# Side-chain choices for a nanobody against a phage tail assembly chaperone

This site posed a problem of mixed chemistry: hydrophobic helix faces lay among acidic side chains and beside a glycine-rich loop, so a binder had to cover nonpolar surface without stranding polar groups. The target was the phage tail assembly chaperone (TAC) from Thermoactinomycetaceae. All structures and effects described here are unverified predictions from a structural model.

Target: MANKQAGYVSIKLDKQRKFKYTFNALVELEDILGKGFGQMEGNFKMKDLRSIVWAGLIHESPDLTVEEAGDLIDQAESIEAVAKAATEAIEMTVGNKKK

Starting nanobody: QVQLVESGGGLVQAGGSLRLSCAASGRTSSIIETGWFRQAPGKERDIVAAISATGAYTYYADSVKGRFTISRDNAKNTVYLQMNSLKPEDTAVYYCNAYSIDILGFSFRTSWGQGTQVTVSS

The two are predicted to dock like this:
């Protein structure tokens, strides 16, 4: 299913898609989610999840909107499956060496 | 889930320089942003500088612009604060902070180091 050496994780949405977090996708994601400047911990909102999904898909769907990524989440087996696949794909990209 | 260890503090004369390091371990892939904060006696902890995980953006407080530089070395999971032209008013405990996303836990998290003292004498 996933080719972890190629840096992607497969996820079933409307069809089988590949999560991959390119450097540019991570930059976009940081701009959306970052700039906390030491702000408080907070609850994760569904708009955050759709931004994460969007960033993971734009490598092969460059015209995808964040709203469309939200529609794709509705078609997933579960939100937890989406979250797990995105987590794995991000870990592949940033090279988390500690396990 | 993320541990931070600061180093590099010390005593320095006004006009001198120091370089602080913040080494991150644990789930470092979850970090979105790392920053330096400082707290002088009797004052609140204030932001000094911040850098995104990719390095695509940085932020500096007005009081340190032109004197301090934040940078990162992702191979070492370490963020640096180069402090030049130090002034007695820079005296404080300096804390490293990481702002992280825990996708599986559906939460944003912050982590703080224990701090490193910087003392600038006249």
């Amino acid at each position: 299913m996933a080719n972890k050496q190629a840096g992607y994780v497969s996820i079933k949405l409307d069809k089988q898609r590949k999560f991959k977090y390119t450097f540019n996708a991570l930059v976009e994601l940081e701009d959306i989610l970052g700039k906390g400047f030491g702000q408080m911990e907070g609850n994760f909102k569904m708009k955050d999840l759709r931004s994460i999904v969007w960033a993971g898909l734009i490598h092969e769907s460059p015209d995808l909107t964040v709203e469309e990524a939200g529609d794709l989440i509705d078609q997933a087996e579960s939100i937890e499956a989406v979250a797990k696949a995105a987590t794995e794909a991000i870990e592949m990209t940033v090279g988390n060496k500690k396990k | 889930q993320v541990q931070l260890v600061e180093s590099g503090g010390g005593l320095v004369q006004a006009g001198g320089s120091l370089r602080l390091s913040c080494a991150a371990s644990g789930r470092t892939s979850s970090i979105i942003e790392t920053g330096w904060f400082r707290q002088a006696p009797g004052k609140e902890r204030d932001i000094v500088a911040a850098i995104s995980a990719t390095g695509a953006y940085t932020y500096y407080a007005d009081s340190v612009k032109g004197r301090f530089t934040i940078s990162r070395d992702n191979a070492k999971n370490t963020v640096y604060l180069q402090m030049n032209s130090l002034k007695p008013e820079d005296t404080a405990v300096y804390y490293c902070n990481a702002y992280s996303i825990d996708i599986l836990g559906f939460s944003f998290r912050t982590s703080w180091g224990q701090g490193t003292q910087v003392t600038v004498s006249s």

Numbering runs sequentially along each chain, not by an antibody scheme. Every replacement was in the binder, and each mutant was compared with the working design, the best so far.

## 1. Y99S

Binder Y99, in CDR3, rested against target G36. The Y99S mutant was predicted to bind more strongly than the start and became the working design. Serine met target M40, as did binder F108, while binder T110 gained a hydrogen bond to target E41. Removing the ring probably let CDR3 settle against this loop.

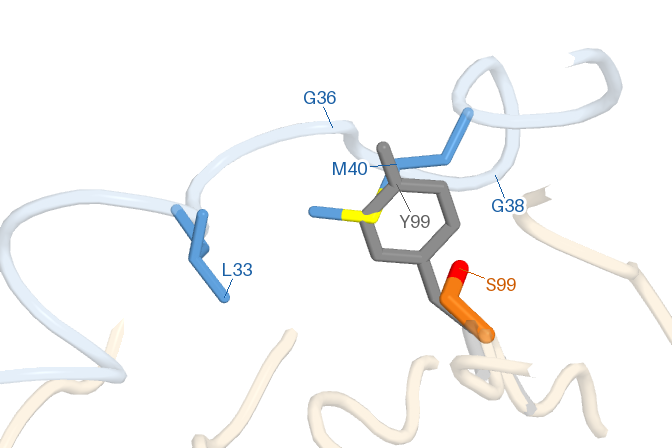
Y99S near target G36, G38 and M40, with the old side chain gray, the new one orange and target residues blue. In every panel, a dashed line is a polar contact in that particular model; some don't hold up in repeat predictions, and the text doesn't count them.

## 2. E33Y

In CDR1, binder E33 lay against target F37 and hydrogen-bonded to its backbone. With E33Y, predicted binding weakened, so glutamate stayed. Tyrosine bonded to the target's E30 backbone instead and touched G34 and F37, while binder Y57 left target K35. The exchange apparently did not pay in these surroundings.

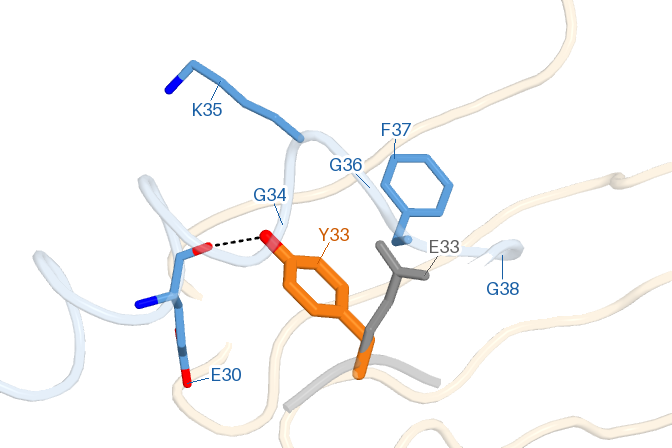
E33Y beside target E30, G34 and F37.

## 3. S52T

Binder S52, in CDR2, hydrogen-bonded to target E30. The predicted effect of S52T was little change in binding, and it was not kept. Threonine preserved the bond and added packing against E30, suggesting that the hydroxyl mattered more than the extra methyl.

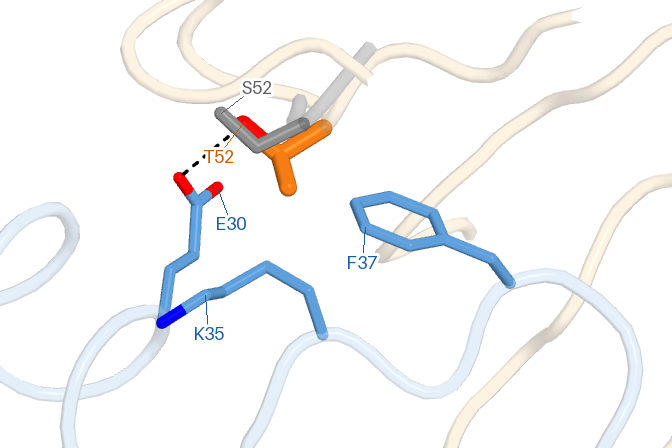
S52T with target E30, K35 and F37.

## 4. A53F

Binder A53 bonded to target E30 through its own backbone. The A53F mutant was predicted to bind about as strongly as the working design and was set aside. The backbone bond survived, and the ring reached target V94 without evident benefit.

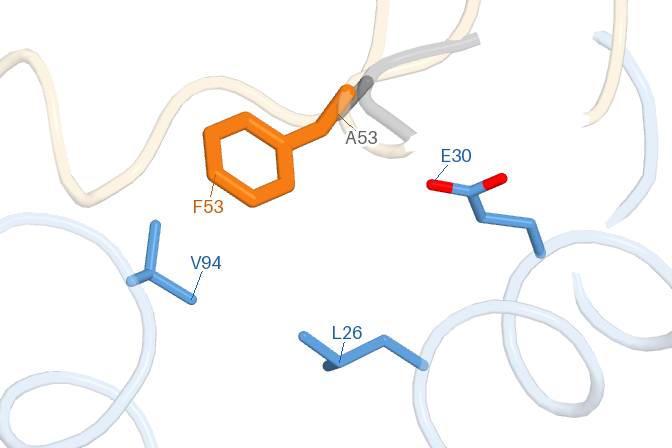
A53F near target L26, E30 and V94.

## 5. Y57V, N97Y, F106P and T110S

Binder Y57 touched target K35, N97 grazed G38, F106 nestled against F44, I79 and A83, and T110 bonded to E41. With these replacements, predicted binding weakened sharply, and all were dropped. No reliable complex emerged. Proline at 106 removed an aromatic ring and constrained the backbone, a plausible cause that this mutant could not isolate.

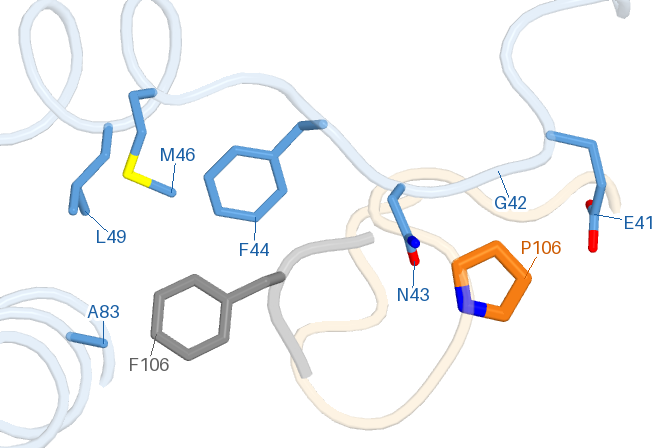
F106P laid onto the earlier pose, near target F44, L49 and A83.

## 6. E33F and I103H

Binder E33 bonded to the target's F37 backbone, and binder I103 sat against target I52, A83 and A86. The predicted effect of the pair was much weaker binding, and it was discarded. The model found no dependable placement. Phenylalanine could not make that hydrogen bond, and histidine brought polarity into a hydrophobic patch; either might have contributed.

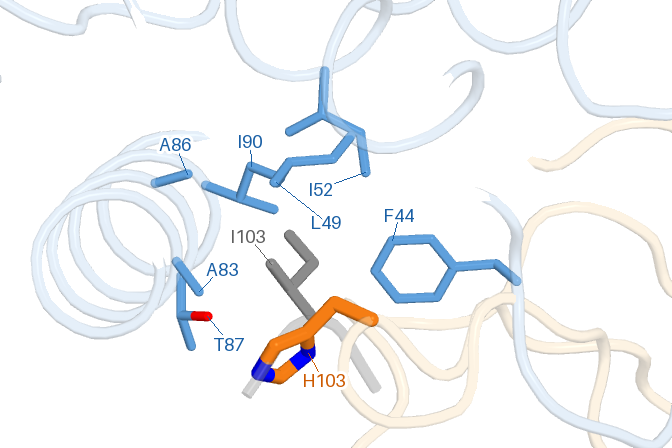
I103H laid onto the earlier pose, among target I52, A83 and A86.

## 7. Y59F

Binder Y59, in CDR2, leaned on target F37. In the Y59F mutant, predicted binding roughly matched the working design, which stayed unchanged. Phenylalanine kept the contact, so the hydroxyl seemed dispensable.

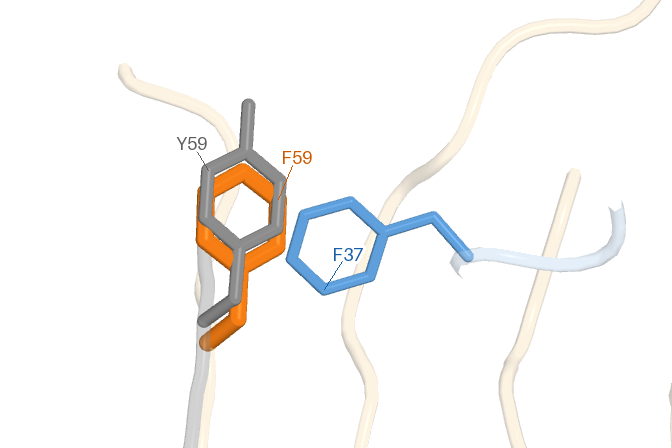
Y59F beside target F37.

## 8. L104A

Binder L104, in CDR3, covered target A83 and K84. With L104A, predicted binding held steady, and leucine was retained. Alanine only brushed target A83 and T87, and binder F108 lost its backbone bond to target G42. Binder Y57 gained contacts with target E30 and K35, so leucine was either peripheral or compensated for.

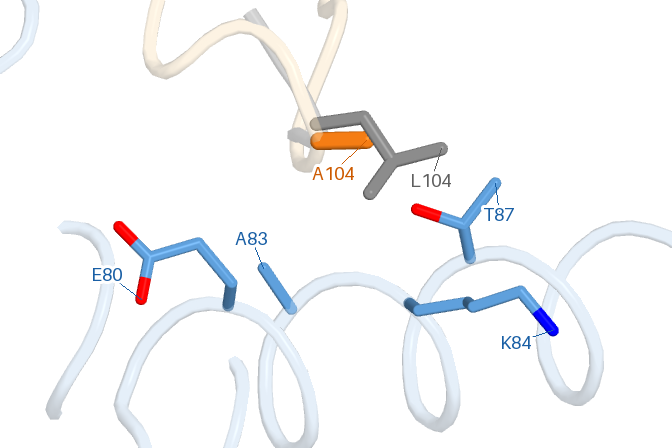
L104A near target A83, K84 and T87.

## 9. R27Y, Y57W, Y59W and I101T

Binder R27 formed a salt bridge with target E91, while binder Y57, Y59 and I101 touched target K35, F37 and I52, respectively. The computed effect of these replacements was far weaker binding, and none was kept. The binding geometry became uncertain. Lost charge pairing, bulkier CDR2 rings and a more polar position 101 were all possible causes.

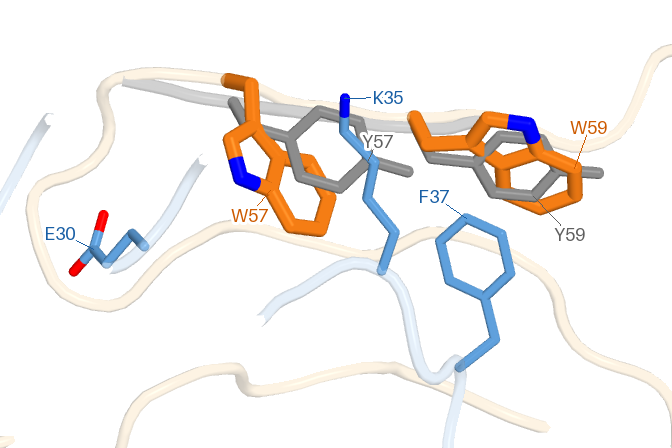
Y57W and Y59W laid onto the earlier pose, near target E30, K35 and F37.

## 10. F108S

Binder F108, in CDR3, packed against target M40, F44 and D48 and shared a backbone hydrogen bond with G42. The F108S mutant was predicted to bind far more weakly and was rejected. It yielded no trustworthy complex. Serine could still offer the same backbone groups, so the missing ring was the probable cause.

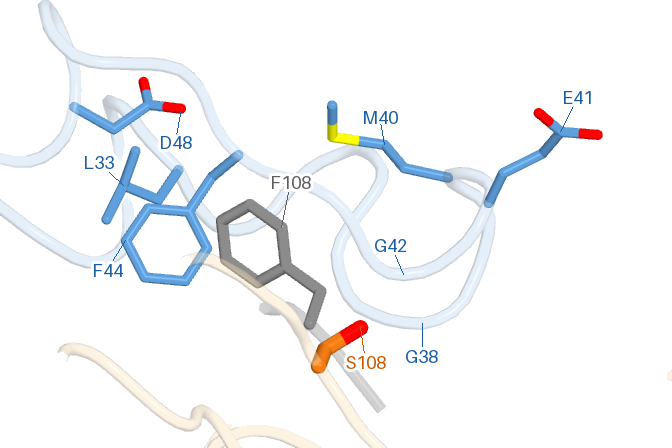
F108S among target M40, G42, F44 and D48.

## 11. I101V, F108N, R109Y and T110V

Binder I101 touched target I52, F108 lay against M40, F44 and D48, R109 skimmed E41, and T110 bonded to E41. With this set, predicted binding fell steeply, and the working design stood. No convincing arrangement was found. Losing the ring at 108 echoed F108S, though the other replacements may have contributed.

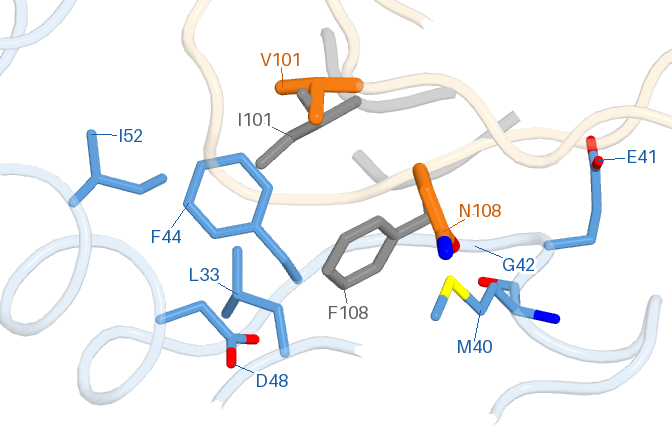
F108N and I101V laid onto the earlier pose, near target M40, F44 and I52.

## 12. E33Y, S99R, F108Y and T110N

Binder E33 bonded to target F37, S99 touched M40, F108 contacted M40, G42, F44 and D48, and T110 bonded to E41. The predicted effect of these replacements was stronger binding, and this mutant became the working design.

Binder Y108 kept a ring against target F44, reached N43 and hydrogen-bonded to D48. Binder R99 bonded to the target's G42 backbone and Y33 to its E30 backbone, while N110 had no persistent partner. The new bonds at 99 and 108 plausibly helped, but none was isolated. E33Y had been unfavorable alone, so it was either outweighed or better suited to its new neighbors.

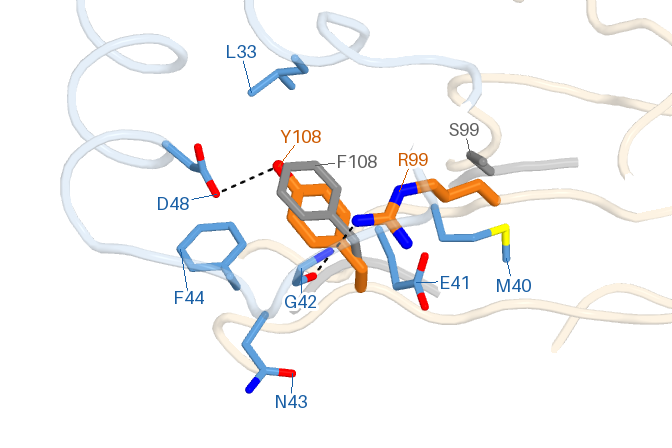
F108Y and S99R with target G42, N43, F44 and D48.

## 13. S52F, I101R, F106L and Y108R

Binder S52 and Y108 hydrogen-bonded to target E30 and D48, respectively. Binder I101 met target F44 and I52, and F106 met F44, M46, I79 and A83. This mutant was predicted to bind far more weakly and was abandoned. The model could not place it reliably. Arginines probably suited the hydrophobic patch poorly, although the serine hydroxyl and the ring at 106 disappeared too.

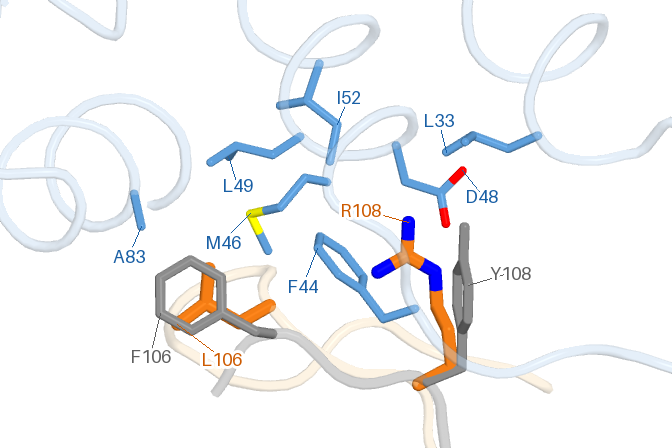
Y108R and F106L laid onto the earlier pose, near target F44, D48 and A83.

## 14. S29Y

Binder S29, in CDR1, touched target V94. With S29Y, predicted binding was essentially unchanged, so serine stayed. Tyrosine covered target E91 and V94, but binder R27 lost its salt bridge to E91, perhaps cancelling the gain.

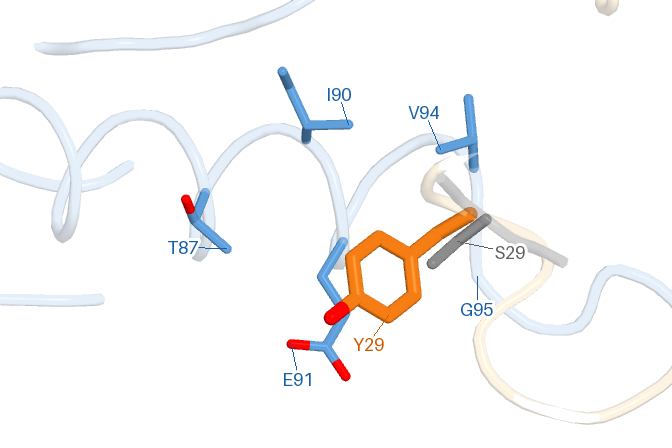
S29Y beside target E91 and V94.

## 15. T54N

Binder T54, in CDR2, fitted against target F23, L26, V27 and E30, bonding to E30 through both backbone and hydroxyl. The modelled effect of T54N was much weaker binding, and threonine remained. No credible complex formed. Asparagine could donate hydrogen bonds, but probably lacked the compact, methyl-bearing shape this spot needed.

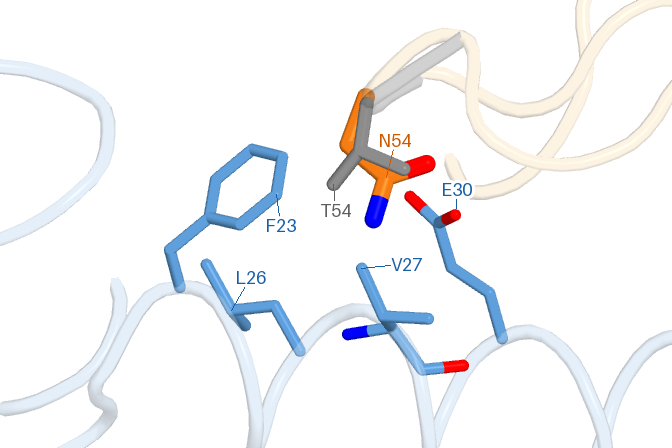
T54N laid onto the earlier pose, among target F23, L26, V27 and E30.

## 16. S29N, Y57K, T58W and I103T

Binder S29 touched target V94, Y57 lay along V27, E30 and D31, and I103 met I52, A83 and A86. Binder T58 had no lasting contact. This mutant was predicted to bind less strongly and was not adopted.

Binder K57 formed a salt bridge with target D31, N29 bonded to target K98, and W58 remained unengaged. Binder T103 touched only target T87, and L104 left target A83 and K84. The lost hydrophobic packing may have outweighed the polar gains.

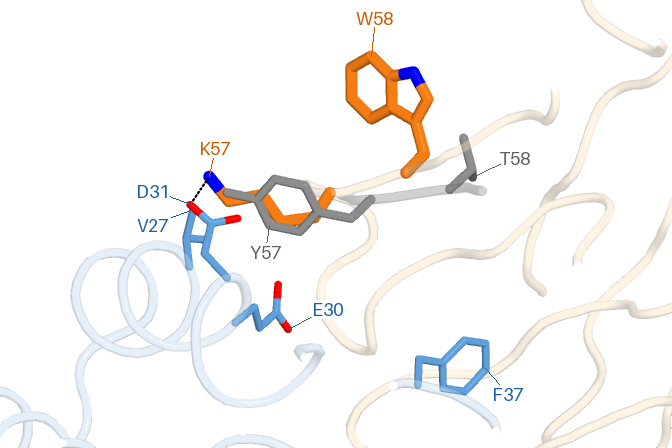
Y57K and T58W near target V27, E30 and D31.

## 17. A56V and Y59D

Binder A56 touched target V27, and binder Y59 by now only grazed target G38. With both replacements, predicted binding improved, and they were carried forward. Valine reached target F23 as well as V27. Aspartate lay against target G36 and F37 and bonded to the F37 backbone, while binder Y33 shifted toward target K35 and G36. Fuller helix coverage and new backbone bonds could each explain the gain.

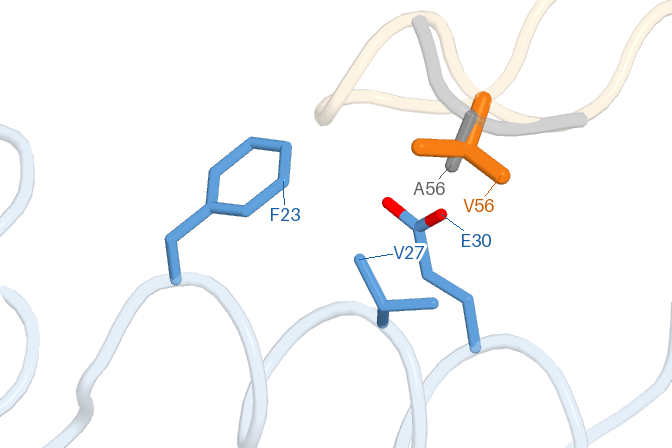
A56V beside target F23, V27 and E30.

## The resulting design

Mutant 17 was the best overall, carrying E33Y, A56V, Y59D, Y99R, F108Y and T110N. It was predicted to bind far more strongly than the start, with a confidently modelled interface.

Final nanobody: QVQLVESGGGLVQAGGSLRLSCAASGRTSSIIYTGWFRQAPGKERDIVAAISATGVYTDYADSVKGRFTISRDNAKNTVYLQMNSLKPEDTAVYYCNARSIDILGFSYRNSWGQGTQVTVSS

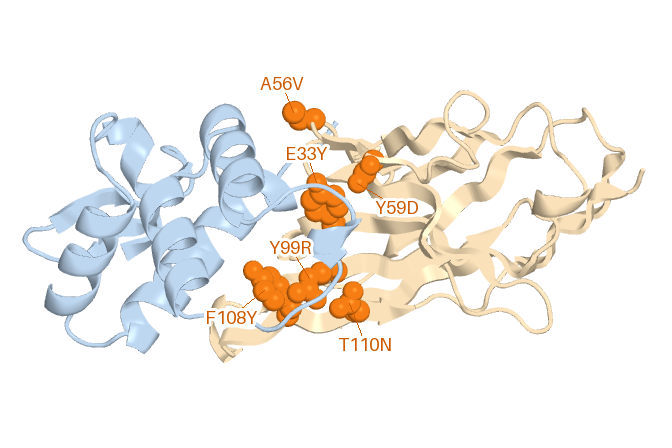
The final complex, with the target pale blue, the binder pale orange and side chains that differ from the start as orange spheres.

## What the target wants from a binder

The predictions favored threonine at binder 54, packed against target F23, L26 and V27, and a small hydroxyl side chain at 52, both bonding to target E30. They also favored an aromatic ring at binder 108 against target F44. Hydrophobic binder residues I101, I103 and F106 covered the patch around target F44, I52 and A83, though they were only tested in combinations.

The favored combinations added valine at binder 56 and polar partners for the target's G36–G42 backbone at 33, 59, 99 and 110. Binder R27 kept its salt bridge to target E91. Added bulk at binder 29 or 53, or a trimmed 104, changed little. The predictions argued against asparagine at binder 54, removing the ring at 108 and, less certainly, polar replacements at 101 or 103.